The target was the HTH-type transcriptional repressor NsrR.

Target sequence: MQLTNFTDFGLRALIYLGSLPEGELTSITVVTETFDVSRNHMVKIINKLGQEGYVKTIRGKNGGICLGKPADQIIIGDVIRAIEPLQVVNCAPEFCHITPACRLKGALAKAKQAFLDELDKHTIQDMLTDNSELLILLKRI

Starting minibinder sequence: NNIYEGLTEEEYDAIFDEILEEFKRQNGLDPDTNEGTDRVMEPEIFAGFQAYLARRMAEHRAAKAAQ

Here is the predicted structure of the unmutated complex.
Amino acid sequence: MQLTNFTDFGLRALIYLGSLPEGELTSITVVTETFDVSRNHMVKIINKLGQEGYVKTIRGKNGGICLGKPADQIIIGDVIRAIEPLQVVNCAPEFCHITPACRLKGALAKAKQAFLDELDKHTIQDMLTDNSELLILLKRI
Amino acid sequence: NNIYEGLTEEEYDAIFDEILEEFKRQNGLDPDTNEGTDRVMEPEIFAGFQAYLARRMAEHRAAKAAQ
């Protein structure tokens, strides 16, 4: 199972923003250079994250952006629910004619819930705390 | 809110890029530089972009629905 590129880079952007010293702003350019993604794609991501309250723009030169709420209040499972399409299988009749009697649909629904239940245990802050290797890779230390 | 509503992901991405480039041109933001795109995020400019994006997306969706 693979997250969409939108969600993958959305989560990476949140982790990067959480790594910033308190009060520090960044820009679309800095984030795109960190993750090798196009600037226009990152604008799209930041726009969605801003609509969900995870990112805000504030007074600053060249588009200052930062987290919209504390990193320890950003639950990864909630971000996933907000921005990732989570359809596991296509159960439309034209793709699966046994759907009404199919125990597979029920098993996959449980697997999806287990995936989200695990991610509900983790915040953006949890990815950063005591993780000097990540901070070195993000060039924070 | 389903940002794709009535569009495939590929359609949405293409339309979004078009709208962002239009907005940069109309607001004197250089589309060929990092600075031009970074300035879209400045609070007053970004609010204008979000309003422009909402209107232009609605126009594109309406045009598709009429086909």

All structures and binding outcomes described here were computed, and none was confirmed by experiment.

The first candidate carried R39T+F46T. In the starting design, which served as the initial reference, binder Arg39 in helix 2 grazed target Asn62, while Phe46 in helix 3 rested against target Asn47 and Thr57. The pair was predicted to be deleterious and was dropped. No reliable binding pose emerged. Threonine was probably too small to cover the surface beneath the aromatic ring, although either replacement could have contributed.

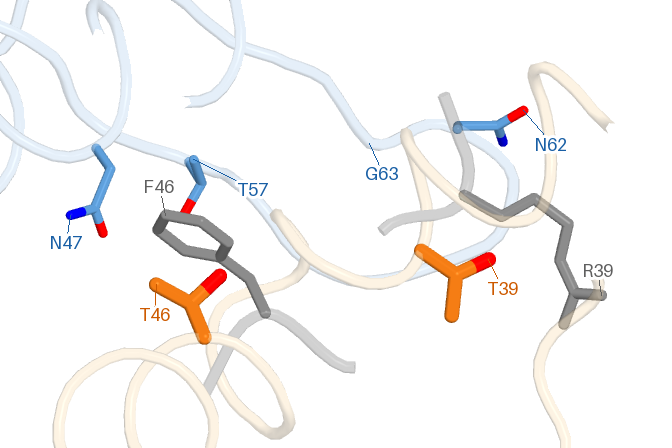
R39T+F46T near target Asn47, Thr57, Asn62 and Gly63, with old side chains in gray, new ones in orange and target residues in blue. Throughout, dashed lines are the polar contacts of just the one model drawn; some don't hold up in repeat predictions, and the text doesn't count them.

Next came K24M+E42D. Binder Lys24 in helix 1 had only marginal contact with target Asn40, as did the loop residue Glu42 with target Gly60, Lys61 and Gly63. The result was a large predicted gain, and this candidate became the reference. Met24 made no consistent target contact, and Asp42 just reached target Arg59. Elsewhere, binder Asp17 settled against target Asn40 and binder Thr37 against target Ile28, while binder Asn34 and Met41 lost their packing with target Arg39 and Ile65, respectively. These contacts did not readily explain so large an effect.

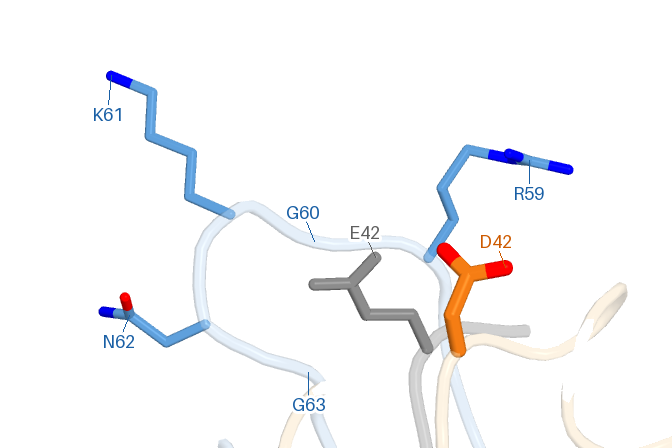
E42D beside the target loop running from Arg59 to Gly63.

T37Q+Q50H altered two hydrogen-bonding residues. Binder Thr37 in helix 2 lay against target Ile28 and Arg39 and bonded to the latter, and Gln50 in helix 3 bonded to target Asn47. The candidate underperformed badly in silico and was discarded. It could not be placed on the target with confidence. A longer side chain may have crowded position 37, or the more rigid histidine may have missed the bond that glutamine made.

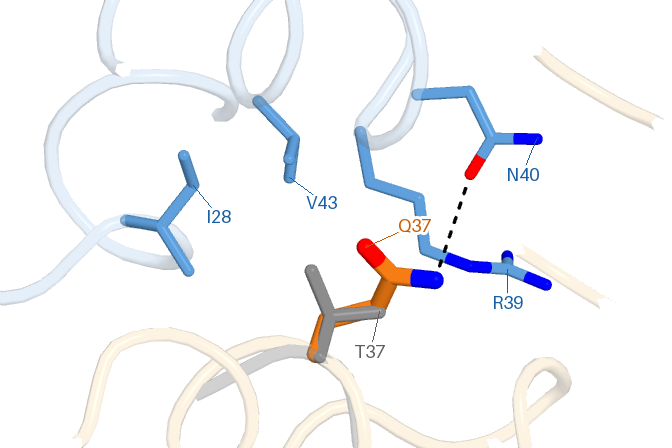
T37Q with target Ile28, Arg39, Asn40 and Val43.

Both replacements in F16Y+L20R fell in binder helix 1, where Phe16 covered target Val43 and Lys44, and Leu20 met target Asn40 and Val43. This was a far poorer predicted binder, so the reference stood. No dependable pose was found. A hydroxyl and a charge would both be costly to bury around a valine, which suggested that this face of the helix needed to stay nonpolar.

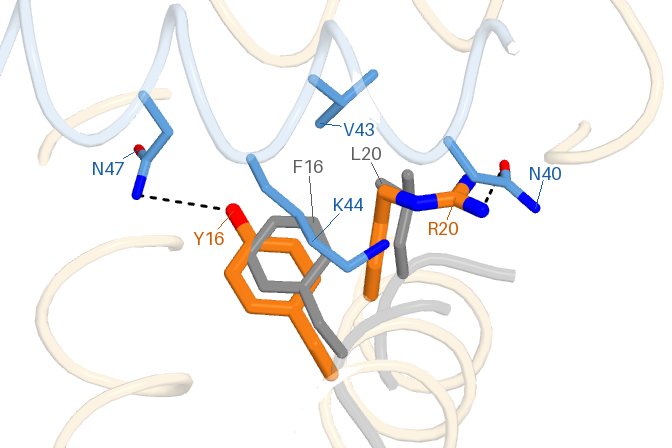
F16Y+L20R with target Asn40, Val43, Lys44 and Asn47.

D17E+N34L lengthened binder Asp17, which touched target Asn40, and replaced binder Asn34 in helix 2, which leaned on target Thr29 and hydrogen-bonded to target Arg39. A large predicted loss followed, and neither change was kept. The binding pose became uncertain. Leucine resembles asparagine in size but cannot form side-chain hydrogen bonds, a plausible cause that could not be separated from the effect of Glu17.

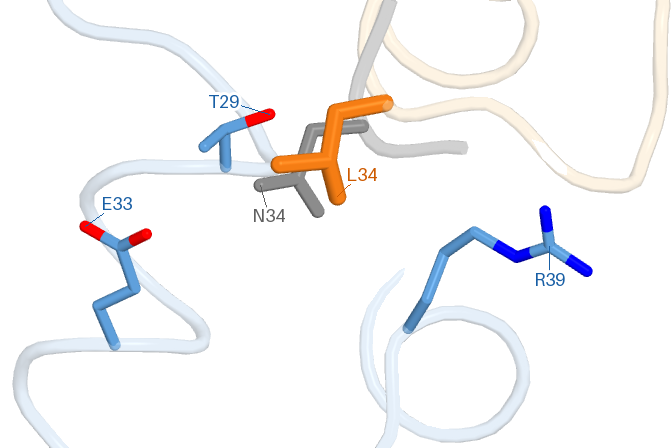
N34L near target Thr29, Glu33 and Arg39.

In Y4L+T37I, the replaced residues were binder Tyr4, in a loop that skimmed target Thr4, Phe6 and Pro85, and binder Thr37, with its packing on target Ile28 and Arg39 and its bond to that arginine. The candidate underperformed the reference in silico and was set aside. Leu4 had no lasting contact. Ile37 touched target Ile28, Arg39 and Val43 but lacked the hydrogen bond, and binder Met41 lost contact with Val43. The added nonpolar surface apparently did not repay what the two replacements gave up.

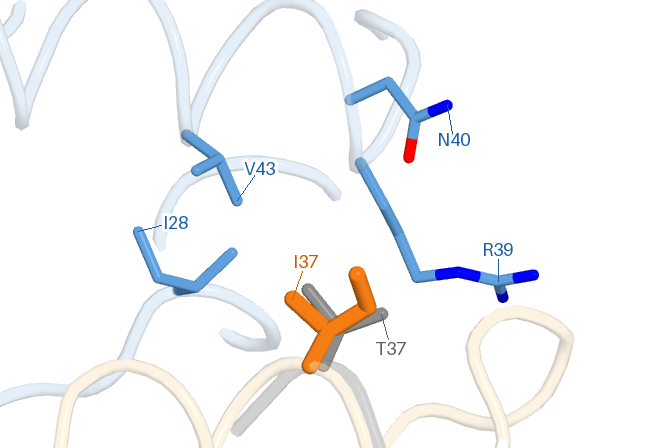
T37I among target Ile28, Arg39, Asn40 and Val43.

The single replacement F46D put an acid in place of the binder ring that rested on target Asn47. It was predicted to be strongly deleterious and was rejected. Asp46 failed to engage the target, and binder Met41 came away from target Val43, although binder Gln50 gained a hydrogen bond to target Gln51. With only one residue changed, the loss could be assigned to position 46. As the earlier F46T candidate had hinted, this site seemed to need a broad nonpolar surface, even opposite a polar target residue.

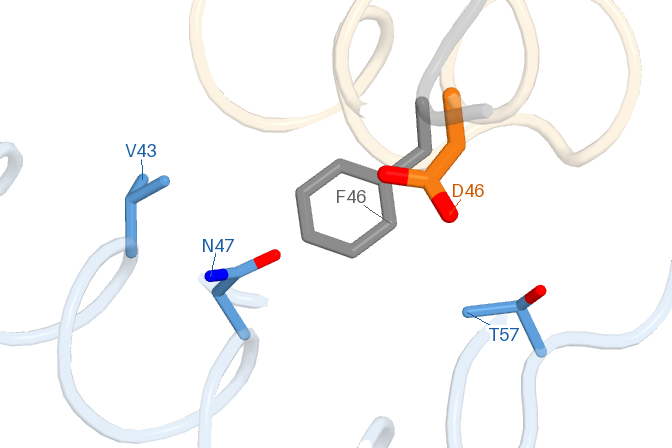
F46D with target Val43, Asn47 and Thr57.

I3N+D42N placed asparagine in two binder loops. Ile3 had nestled against target Phe6 and Lys48, whereas Asp42 had only brushed target Arg59. This candidate outperformed the reference in silico and took its place. Asn3 contacted target Ile83 and hydrogen-bonded to its backbone, Asn42 bonded to the backbone of target Gly63, and binder Asp38 gained contact with target Asn62. An amide can both donate and accept hydrogen bonds, which probably suited these stretches of exposed backbone, though the share owed to each replacement was unknown.

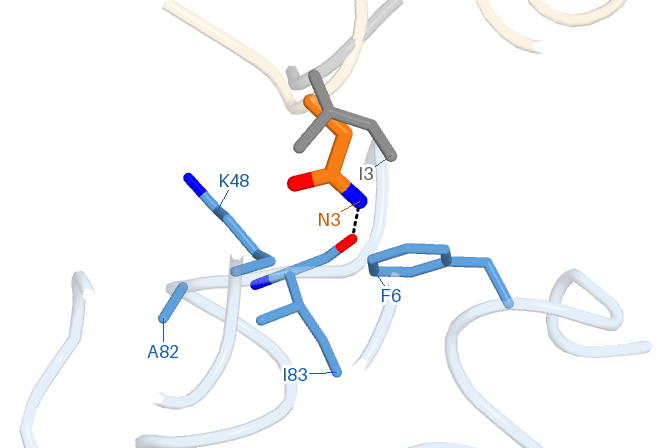
I3N near target Phe6, Lys48, Ala82 and Ile83.

N3F+D32A exchanged binder Asn3, the partner of target Ile83, along with the loop residue Asp32, which lay at the edge of target Arg39. The pair was predicted to be neutral and was not adopted. Phe3 packed against target Phe6 and Lys48, as isoleucine had. The backbone of Ala32 hydrogen-bonded to target Arg39, and binder Met41 picked up target Gly63. These additions may have offset the lost bond to Ile83.

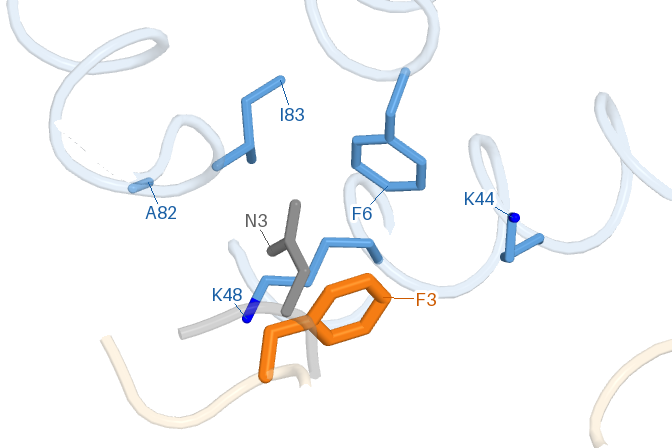
N3F with target Phe6, Lys44, Lys48, Ala82 and Ile83.

N42H changed only the binder residue that bonded to the backbone of target Gly63. It gave a poorer predicted binder, so Asn42 stayed. His42 made just a glancing contact with target Gly60, and binder Asp38 no longer touched target Asn62. The bulkier ring presumably could not reproduce the amide's geometry beside this glycine-rich loop, which fitted the idea that Asn42 had contributed to the earlier gain.

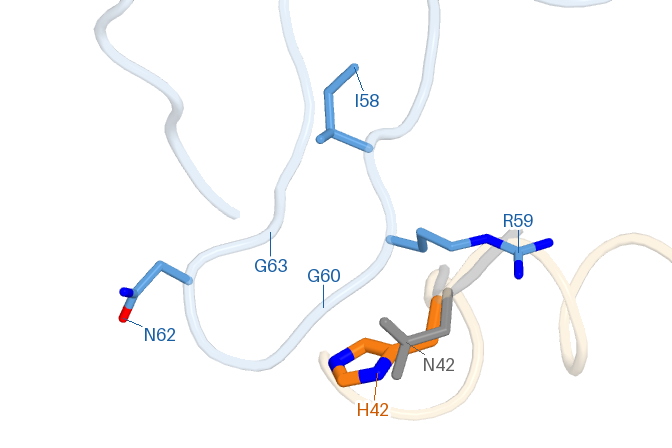
N42H beside target Ile58, Arg59, Gly60, Asn62 and Gly63.

The next candidate was D32Q+P43E. Binder Asp32 was in light contact with target Arg39, while Pro43, at the start of helix 3, sat against target Thr57, Ile58 and Arg59. The predicted loss was large, and the reference was retained. Glu43 held no stable contact, and the packing of binder Asn3 on target Ile83 and of binder Asp38 on target Asn62 disappeared. Hydrogen bonds to target Arg39 from binder Thr37 and the Gln32 backbone did not compensate. The likelier cause was removal of proline's compact, rigid ring from the target strand.

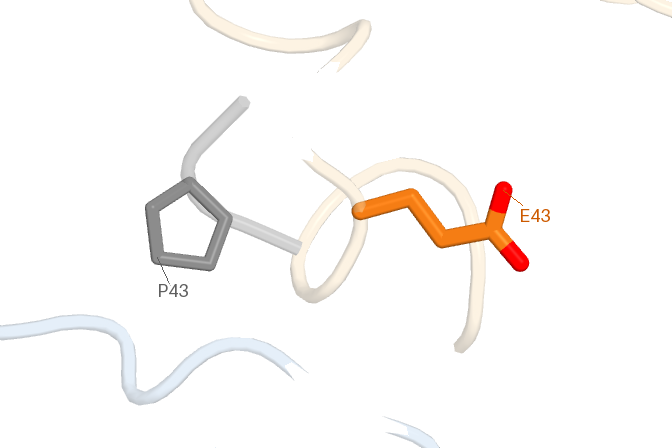
P43E, with the old binder laid onto the new pose and no target residue close enough to be drawn.

N34Y+N42T replaced two binder asparagines: Asn34, which touched target Thr29 and bonded to target Arg39, and Asn42, which bonded to the target Gly63 backbone. In silico it fell far below the reference and went no further. No trustworthy pose remained to inspect. Tyrosine may have been too bulky for the first site, or threonine too short to bridge the second.

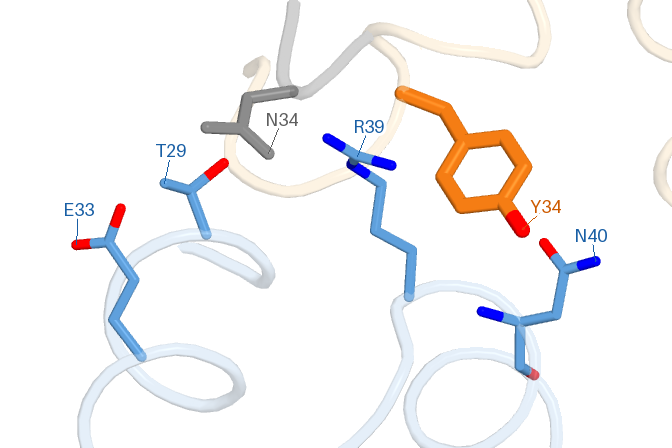
N34Y, with the variant laid onto the earlier design's pose, near target Thr29, Glu33, Arg39 and Asn40.

V40L added one carbon to binder Val40, a helix 2 residue without any persistent target contact. The replacement was predicted to be beneficial and was carried into a new reference. Leu40 reached target Val43. Binder Asn34 also gained a backbone hydrogen bond to target Thr29, Phe46 regained target Thr57, and Met41 traded target Ile46 for Ile65, while binder Tyr12 left target Lys44. The extra reach probably filled out the nonpolar cluster around Val43.

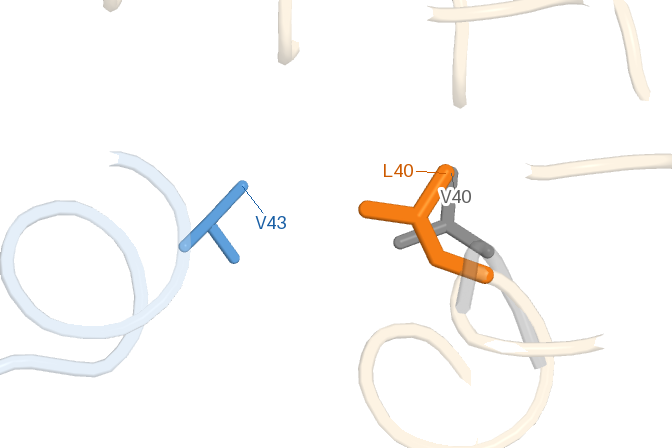
V40L next to target Val43.

R39S shortened binder Arg39, which still only grazed target Asn62. Predicted binding was essentially unchanged, and the reference kept its arginine. Ser39 made the same faint contact, and the backbone bond from binder Asn34 to target Thr29 was lost. The long charged side chain thus seemed dispensable, pointing to F46T as the more probable source of trouble in the first candidate.

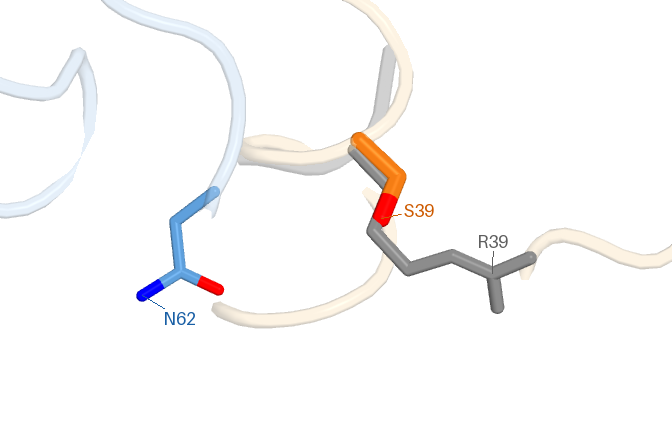
R39S next to target Asn62.

N1L+L20Y changed the binder's terminal Asn1, which had no regular partner, and Leu20, which lay on target Asn40 and Val43. The combination was predicted to be deleterious and was left behind. Leu1 brushed target Lys48 and Glu52, and Tyr20 kept both of leucine's partners. Binder Met41 regained target Ile46, but binder Asp17 lost target Asn40. The larger ring may have displaced its neighbor on the helix, though the contacts gave no firm explanation.

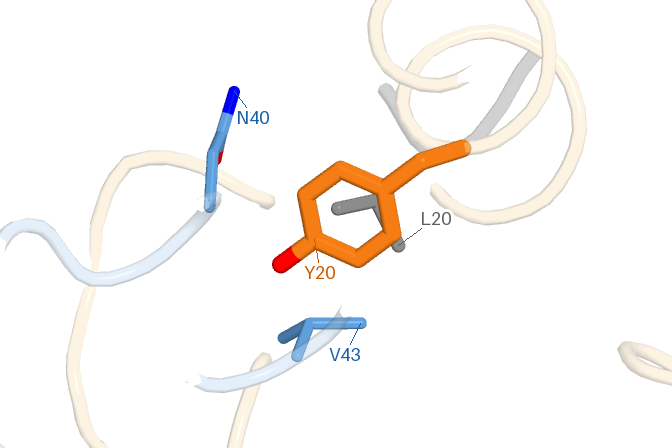
L20Y with target Asn40 and Val43.

D13K+Q50E reversed the charge of binder Asp13, which sat in helix 1 against target Lys44, and made an acid of Gln50, the hydrogen-bond partner of target Asn47. The candidate was a much poorer predicted binder and did not displace the reference. Its position on the target could not be established. Lys13 would be expected to repel Lys44, and Glu50 lacked the amide's ability to donate a hydrogen bond, so either could have been responsible.

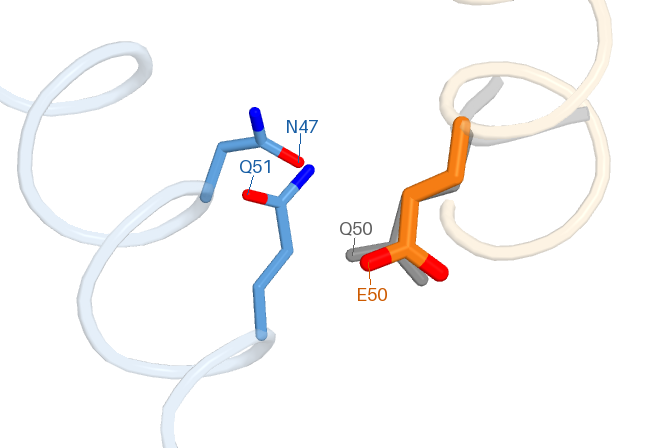
Q50E near target Asn47 and Gln51.

The best design overall was the reference established by V40L. It differed from the start by I3N+K24M+V40L+E42N, had a confidently modelled interface and was a far better predicted binder than the starting design.

Final sequence: NNNYEGLTEEEYDAIFDEILEEFMRQNGLDPDTNEGTDRLMNPEIFAGFQAYLARRMAEHRAAKAAQ

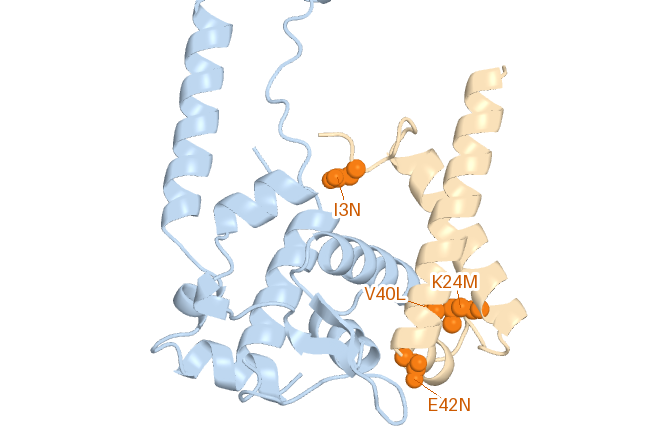
The whole final complex, with the target in pale blue, the binder in pale orange and side chains that differ from the start as orange spheres.

Taken together, the predictions favored a nonpolar center with closely fitted polar residues around it. Binder Phe16, Leu20 and Leu40 surrounded target Val43, Met41 lay against target Ile28, Thr57 and Ile65, and Pro43 met the target from Thr57 to Arg59. Binder position 46 fared best with an aromatic ring over target Asn47 and Thr57.

Around that center, the predictions favored small polar side chains at binder positions 34 and 37, facing target Ile28, Thr29 and Arg39, and a neutral amide at position 50 for target Asn47. Binder Asp13 and Asp17 complemented target Lys44. Binder Glu21, Asp38 and Glu44 engaged target Asn40, Thr29 and Arg59, respectively, but were never varied. Asparagine was preferred at binder position 42, although its bond to target Gly63 was not among the final modelled contacts, and positions 3, 32 and 39 appeared more forgiving. The predictions disfavored candidates that put charge into the nonpolar center, shrank Phe46, removed Pro43, enlarged binder residues 20, 34 or 37, or set a positive charge opposite target Lys44, though most of these lessons rested on paired replacements.